Substitutions in a nanobody against a capsular biosynthesis protein

Target, a capsular biosynthesis protein or one domain of it: MPQLTYCFDIDGTLCTNTEGDYEHAEPYPDVIAEVNRLFDDGHTIMLLSARGTTTGIDWRPATERQLAAWGVRYHVLHLGKPSADVYVDDKAINALTWRRDGFVSEAEALIMERKFSG

Starting nanobody: QVQLQESGGGVVGPGGSLRLACAFSGRTSSVFIIAWFRQTPGEERDFVAAIGLSGGLTSYGDFVEGRFTITRDNAKNTVNLQMNFLKPEDTADYYCAAIPRNDYGGPDMYWGQGTQVTVSS

Structure prediction before any mutation:
Amino acid sequence: MPQLTYCFDIDGTLCTNTEGDYEHAEPYPDVIAEVNRLFDDGHTIMLLSARGTTTGIDWRPATERQLAAWGVRYHVLHLGKPSADVYVDDKAINALTWRRDGFVSEAEALIMERKFSG
Amino acid sequence: QVQLQESGGGVVGPGGSLRLACAFSGRTSSVFIIAWFRQTPGEERDFVAAIGLSGGLTSYGDFVEGRFTITRDNAKNTVNLQMNFLKPEDTADYYCAAIPRNDYGGPDMYWGQGTQVTVSS
């Protein structure tokens, strides 16, 4: 059974984007449920966040408490993601369209096919 | 614009306590996070503590180990840092910073001038 490593953003992906007002971030239960399904299916779940990158504030303890309260299952939380207006990457899928399309992505299917077909 | 003024620094013996205050003024409605940092000469700033708008969101640097408490009084536009069980390694200049909501062209952080804390061994 093929396993992938998924790397999810937090703000705007697992929860609302509050532009730094993290106390008022509201979780997206449907996205979290899908992340947890991927976890339960044996995939590796990494989280990568820009929280604190520009300010130098260590938001790790607060972020860990939030993720726990929301019931997010993950293997590793990485902070220090560069803050950017646009991320361009050949492995990226857009979280908004992924959610709207019922958690299906052509890009994900092609990545899976490439990795496991030889 | 946001202006910040620290106060409460001084000299204390090991195990002692100090209470730092940060008063902020100006466009205070745009300020949603206040943080404390500290710096010793020749080193980069260390994160000490941060507090969100409502006071419910807090974070502390690892070295704090439960000894410091940050609180916020929005009616008075002040943030306090209660520092207990002070150690010589806590000696530093302490700076408060205000993080505004993102707006185009504004700075990421506004800084005070700092207040010196000295813990004599």
């Amino acid at each position: 059974m093929p396993q992938l490593t998924y790397c999810f953003d937090i703000d705007g992906t697992l929860c609302t984007n509050t532009e730094g007002d993290y106390e008022h971030a509201e979780p997206y239960p449907d996205v979290i449920a899908e992340v947890n399904r991927l976890f339960d299916d044996g995939h590796t779940i990494m989280l990568l966040s820009a929280r604190g990158t520009t300010t130098g504030i260590d938001w790790r303890p607060a972020t860990e408490r939030q993720l726990a309260a929301w019931g997010v299952r993950y293997h590793v939380l990485h902070l220090g993601k560069p803050s950017a207006d646009v991320y361009v990457d050949d492995k990226a899928i857009n979280a908004l369209t992924w959610r709207r399309d019922g958690f299906v992505s052509e890009a994900e299917a092609l990545i899976m096919e490439r990795k496991f077909s030889g | 614009q946001v202006q910040l003024q620290e106060s409460g620094g001084g000299v204390v013996g090991p195990g002692g306590s100090l209470r730092l205050a940060c008063a902020f003024s100006g466009r205070t409605s745009s300020v949603f996070i206040i943080a404390w940092f500290r710096q010793t000469p020749g080193e980069e700033r260390d994160f000490v503590a941060a507090i969100g708008l409502s006071g419910g969101l807090t974070s502390y640097g690892d070295f704090v180990e439960g000894r410091f408490t940050i609180t916020r009084d929005n009616a008075k536009n002040t943030v306090n840092l209660q520092m207990n069980f002070l150690k010589p390694e806590d000696t530093a200049d302490y700076y408060c910073a205000a993080i505004p909501r993102n707006d185009y062209g504004g700075p990421d952080m506004y800084w005070g001038q700092g207040t010196q804390v000295t813990v004599s061994s």

The site comprised two target loops, Thr18 to His24 and Thr55 to Trp59, and an adjoining helix bearing Ala62, Arg65 and Gln66. It offered acidic side chains (Asp21, Glu23) alongside hydrophobic ones (Tyr22, Ile57, Trp59). Numbering is sequential along each chain, with no antibody scheme applied.

All structures and binding outcomes here were computed, not measured. Each mutant was built on and compared with the template, the best design up to that point. Substitutions always refer to the binder.

Mutant 1. On this prediction, A35W/A50L would make binding much weaker. Ala35 in CDR1 and Ala50 in CDR2 had both rested against target Ile57, with Ala50 also meeting Trp59. The mutant could not be placed reliably, possibly because these close contacts left no room for bulkier side chains.

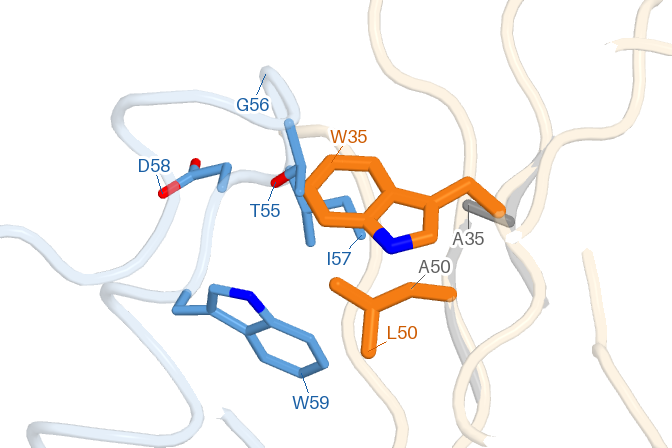
A35W/A50L laid onto the earlier pose near target Ile57 and Trp59, with old side chains gray, new ones orange and target residues blue. Throughout, dashed lines are the polar contacts of just the one model drawn; the text goes by what most predictions agree on, which may be fewer bonds.

Mutant 2. In silico, P100A improved affinity over the template. Neither proline nor alanine at this CDR3 position made lasting contact with the target, so contacts do not explain the gain. Removing proline's backbone constraint may have let the loop settle differently. P100A was carried forward.

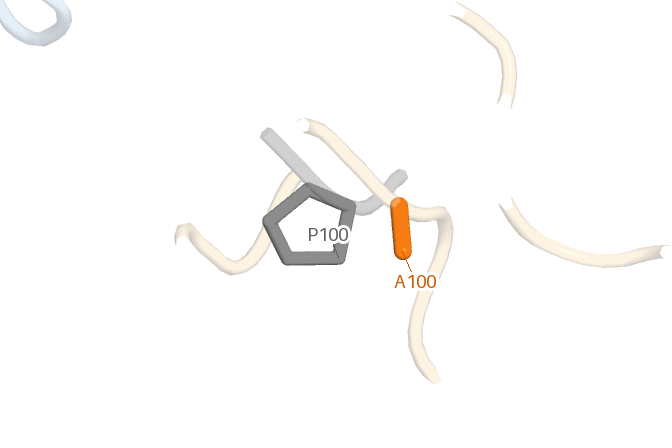
P100A, with no target residue close enough to be drawn.

Mutant 3. With I33A/L57V, predicted binding went down sharply. Ile33 in CDR1 had packed against target Trp59, and Leu57 in CDR2 against Glu23, Trp59 and Ala62. No dependable pose emerged. Shortening both side chains probably removed too much hydrophobic cover from the tryptophan.

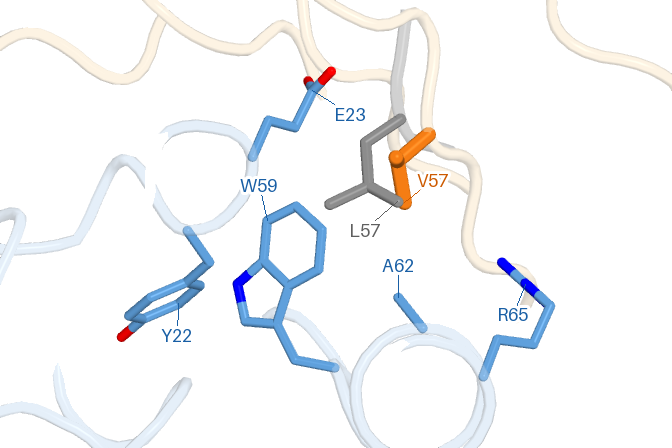
L57V near target Tyr22, Glu23, Trp59 and Ala62.

Mutant 4. The modelled interaction suffered with L53F. Both leucine and phenylalanine at this CDR2 position only grazed target Glu23. Elsewhere, binder Ile99 lost contact with target Ile57, while Ala50, Ser54 and Leu57 gained contacts. These mixed changes offer no clear explanation.

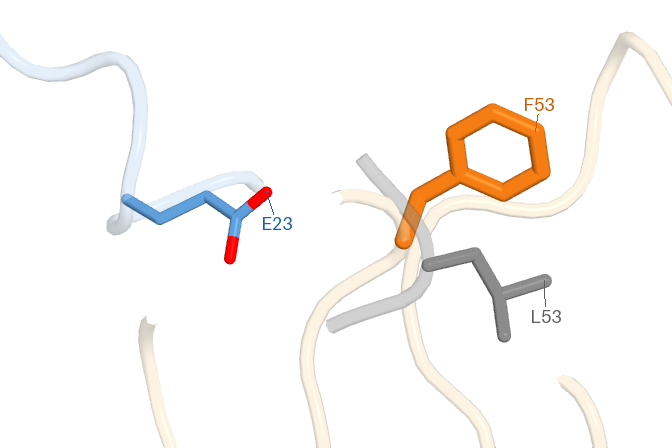
L53F beside target Glu23.

Mutant 5. G52P/L57R appeared, by computation, to compromise binding severely. Gly52 in CDR2 had lain at the edge of target Glu23, and the mutant had no credible pose. Proline could have distorted the loop, or arginine could have brought an unwelcome charge to Trp59 and Ala62, where leucine had packed.

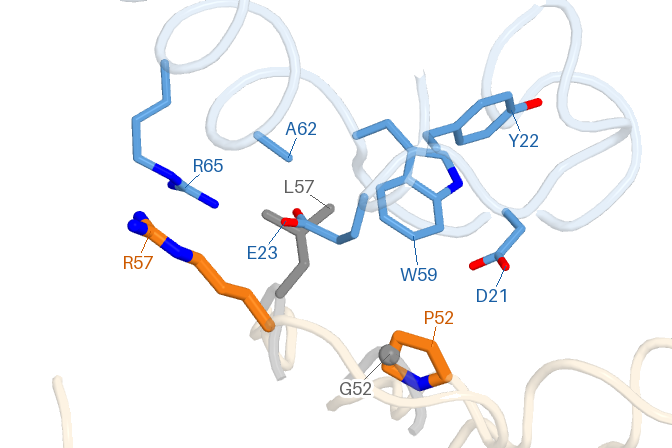
G52P/L57R near target Tyr22, Glu23, Trp59 and Ala62.

Mutant 6. Once F32A/R101N was introduced, the predicted interaction weakened greatly. Phe32 in CDR1 had covered target Gly20 and Asp21, and alanine kept neither contact. In CDR3, Arg101's salt bridge to Asp21 gave way to glancing contacts from asparagine. Binder Thr58 also lost its backbone hydrogen bond to target Arg65.

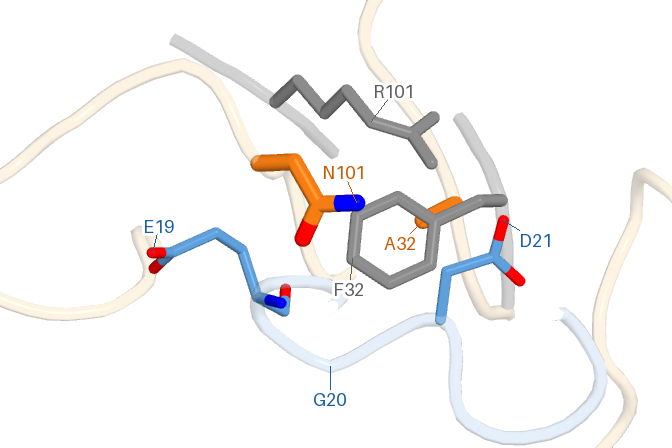
F32A/R101N beside target Glu19, Gly20 and Asp21.

Mutant 7. G55Y/S59A, both in CDR2, was predicted to make binding stronger. Tyr55 kept glycine's backbone hydrogen bond to target Glu23 and added packing against Glu23 and His24. Ala59 stayed against Trp59 but lacked serine's hydrogen bond to the Asp58 backbone. Binder Leu53 gained a backbone bond to Glu23, while Thr58 lost its bond to Arg65. The added aromatic surface is a plausible cause, though neither substitution was tested alone. Both joined the template.

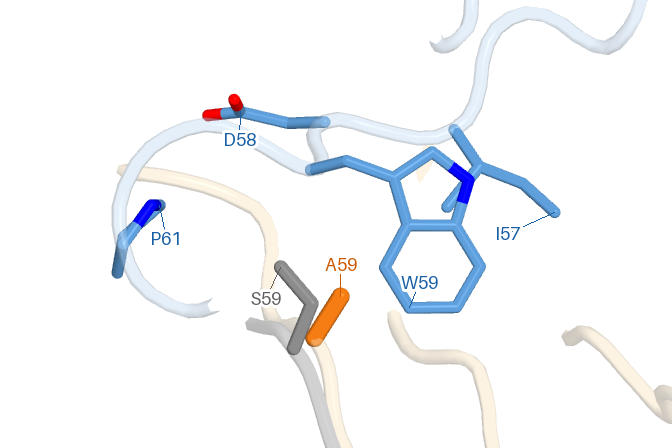
S59A near target Ile57, Asp58 and Trp59.

Mutant 8. In silico, the affinity of F32Y/Y55N fell far below the template's. Tyr32 retained the packing on target Gly20 and Asp21 and added a hydrogen bond to the Glu19 backbone. Asn55 still held Glu23 but no longer reached His24, and binder Leu53 lost its bond to Glu23. Losing the ring at 55 may have outweighed the new bond.

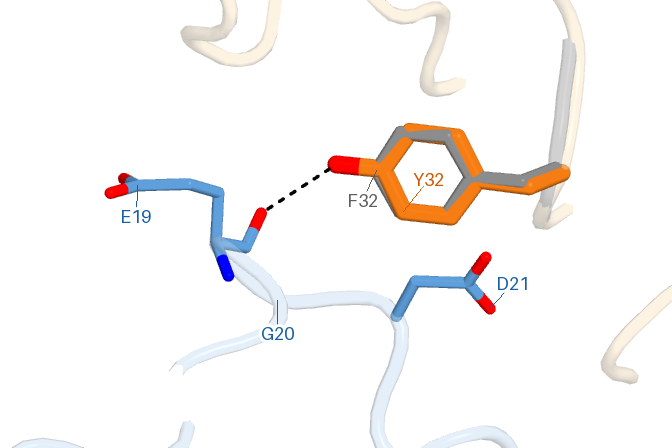
F32Y beside target Glu19, Gly20 and Asp21.

Mutant 9. With I33F/L57M, computed binding went up. Where Ile33 had met only target Trp59, Phe33 also reached Tyr22 and Glu23. Met57 preserved leucine's contacts and extended to Gln66. A broad ring and a long, flexible side chain seemed to cover this patch more fully. In CDR3, Pro107 gained contact with target Glu19, while Ile99 left Thr55 and Arg101 lost its salt bridge to Asp21. The pair was carried forward.

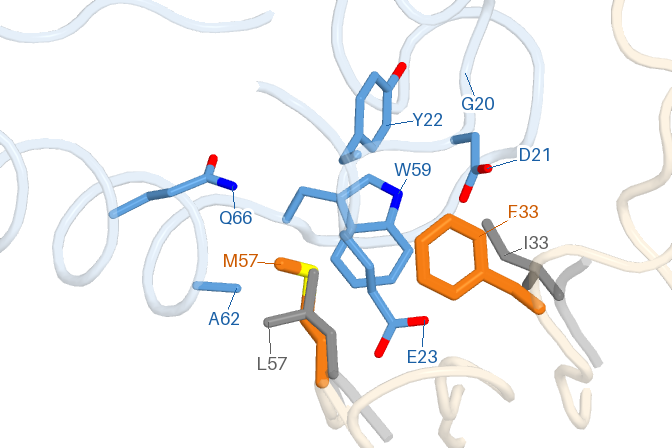
I33F/L57M among target Tyr22, Glu23, Trp59, Ala62 and Gln66.

Mutant 10. The predicted interaction suffered badly with G52F. Glycine had hardly met target Glu23, whereas phenylalanine packed against Asp21, Tyr22, Glu23 and Trp59. However, the pose shifted: binder Phe33 lost Tyr22 and Glu23, and framework Phe37 lost target Gly56. The new ring apparently competed for space that Phe33 had already filled.

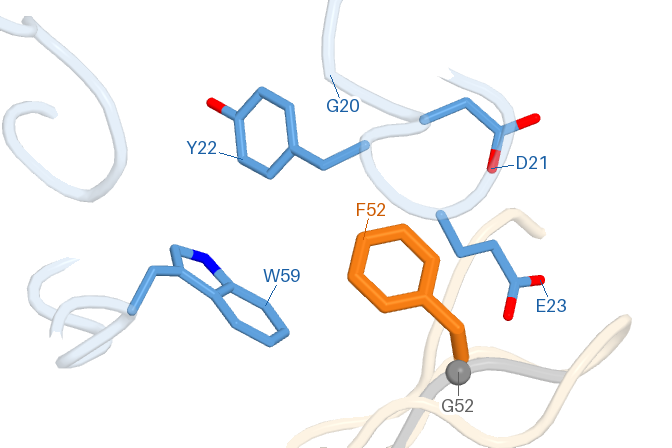
G52F near target Asp21, Tyr22, Glu23 and Trp59.

Mutant 11. In the model, F33W/T58I appeared to compromise binding. Trp33 kept phenylalanine's packing and hydrogen-bonded to the target Gly20 backbone. In CDR2, Ile58 made a backbone bond to Arg65, which threonine had only brushed. The one contact lost was between binder Pro107 and target Glu19, so the decline has no obvious explanation.

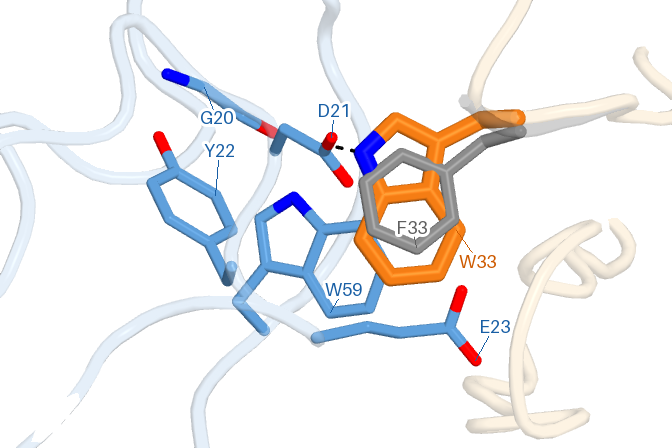
F33W beside target Gly20, Tyr22, Glu23 and Trp59.

Mutant 12. Once Y55T/I99F was introduced, the computed interaction weakened. Thr55 added a hydrogen bond to target Glu23 but gave up tyrosine's packing on Glu23 and His24. In CDR3, Phe99 met target Thr55 as well as isoleucine's partner, Ile57. Again, a polar contact may have been a poor exchange for the ring at 55.

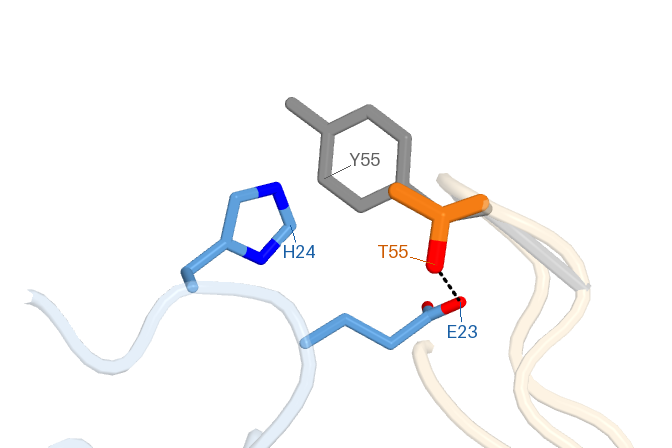
Y55T beside target Glu23 and His24.

Mutant 13. On this prediction, F33E/A59I would make binding far weaker. Glu33 merely skimmed target Ile57 and Trp59, abandoning phenylalanine's packing, and a carboxylate probably suited this aromatic and acidic patch poorly. Ile59 added target Ala62 to its Trp59 contact, but binder Met57 lost Ala62 and Tyr22, suggesting crowding. Arg101 regained its salt bridge to target Asp21 without rescuing the mutant.

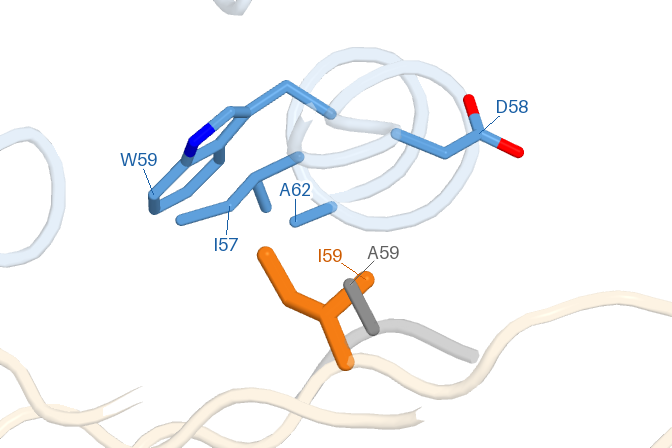
A59I near target Asp58, Trp59 and Ala62.

Mutant 14. In silico, the affinity of T58Y/I99V was on par with the template's. Tyr58 replaced threonine's glancing contacts with packing and a backbone hydrogen bond to target Arg65. Val99 touched target Thr55 instead of Ile57, which binder Phe37 picked up. The changes may have been minor or may have cancelled, and the template stayed.

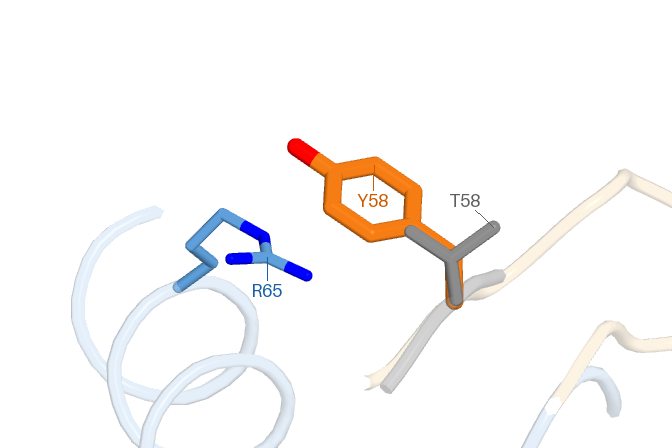
T58Y beside target Arg65.

Mutant 15. With G52S, modelled binding dropped steeply. Serine made a hydrogen bond to target Glu23 that glycine had lacked, but binder Leu53 lost its own bond to Glu23, and Phe33 lost Tyr22 and Glu23. Since proline, phenylalanine and serine all appeared in much poorer mutants, this position probably needed glycine's small size or backbone freedom.

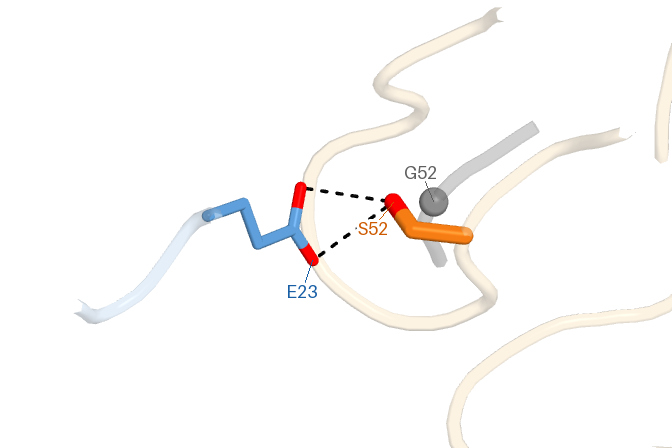
G52S beside target Glu23.

Mutant 16. The predicted interaction suffered heavily with F32N/S54R. Asn32 touched target Asp21 but, unlike phenylalanine, missed Gly20. In CDR2, Arg54 formed a salt bridge with Asp21 and kept the backbone bond to Glu23, while giving up serine's hydrogen bond to His24. Binder Phe33 lost target Tyr22, and Pro107 moved from Glu19 to Thr54 and Thr55. The charge pair apparently did not make up for these disruptions.

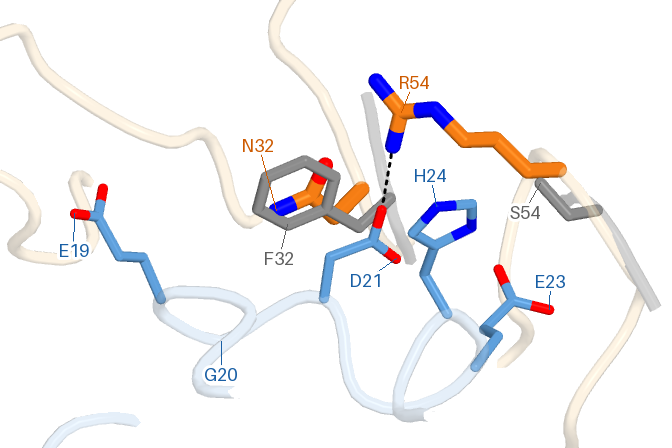
F32N/S54R near target Gly20, Asp21, Glu23 and His24.

Mutant 17. By computation, F32Y/G106R appeared neutral and was not adopted. Tyr32 packed on target Gly20 and Asp21 as phenylalanine had. In CDR3, Gly106 had only skirted Glu19, whereas arginine formed a salt bridge with target Asp85, outside the main site. Tyrosine's apparent acceptability here points toward Y55N as the problem in mutant 8, without proving it.

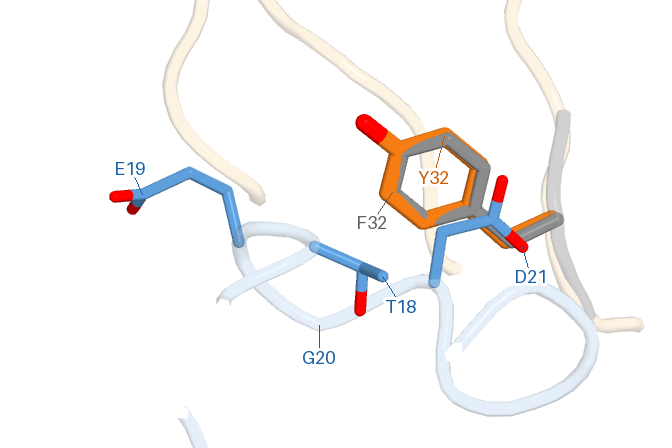
F32Y near target Glu19, Gly20 and Asp21.

Mutant 18. Once R101S/G106F was introduced, the modelled interaction persisted about unaltered, and the template was retained. Ser101 lost arginine's hydrogen bond to the target Thr18 backbone and found no regular partner. Phe106, like glycine, scarcely reached Glu19. Arg101 thus seemed dispensable here, hinting that Phe32 had been the greater loss in mutant 6.

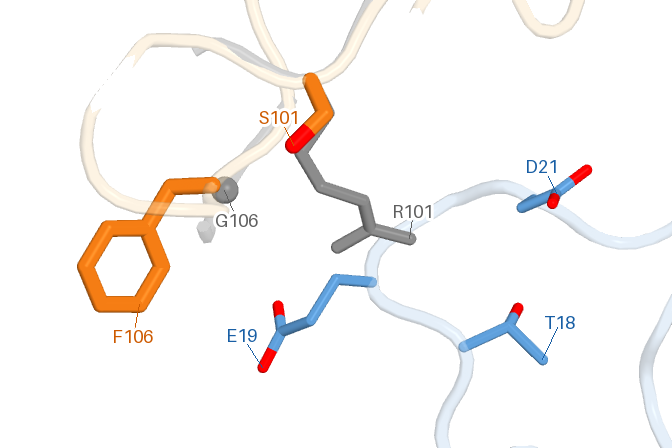
R101S/G106F near target Thr18, Glu19 and Asp21.

Mutant 19. Y55S/I99L was predicted to make binding much weaker. Ser55 added a hydrogen bond to target Glu23 but lost tyrosine's packing on Glu23 and His24. Leu99 traded target Ile57 for Thr55, and binder Arg101 recovered its salt bridge to Asp21. Every replacement of Tyr55 had now accompanied a decline, although always alongside a second substitution.

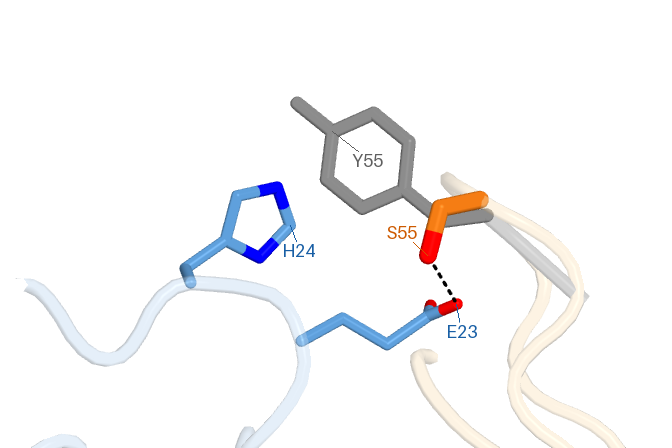
Y55S beside target Glu23 and His24.

The best design overall was mutant 9, carrying I33F/G55Y/L57M/S59A/P100A. Its predicted binding was far better than the starting nanobody's, and its interface was modelled with confidence.

Final nanobody: QVQLQESGGGVVGPGGSLRLACAFSGRTSSVFFIAWFRQTPGEERDFVAAIGLSYGMTAYGDFVEGRFTITRDNAKNTVNLQMNFLKPEDTADYYCAAIARNDYGGPDMYWGQGTQVTVSS

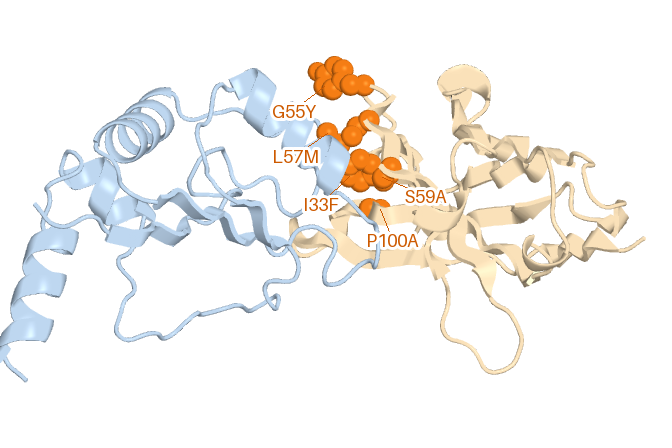
The whole final complex, with the target pale blue, the binder pale orange and side chains that differ from the start as orange spheres.

Against this target, the predictions favor broad packing around Tyr22, Glu23 and Trp59, supplied by phenylalanine at binder position 33 and the long, nonpolar methionine at 57. They favor an aromatic residue at 32 over target Gly20 and Asp21, and tyrosine at 55 against Glu23 and His24. The CDR2 backbone from 53 to 57 hydrogen-bonds to Glu23, an arrangement that seems to depend on glycine at 52. Small residues at 35, 50 and 59 appear to suit the close approach to target Ile57 and Trp59, with binder Phe37, Phe47 and Ile99 packing along the same loop. Alanine is favored over proline at 100, despite making no steady contact.

The predictions argue against any side chain at 52, added bulk at 35 and 50 together, charged or shortened residues at 33 and 57, and small replacements for the rings at 32 and 55. Apart from position 52, these warnings rest on paired substitutions. Extra salt bridges and hydrogen bonds did not improve predicted binding when they came at the cost of established packing.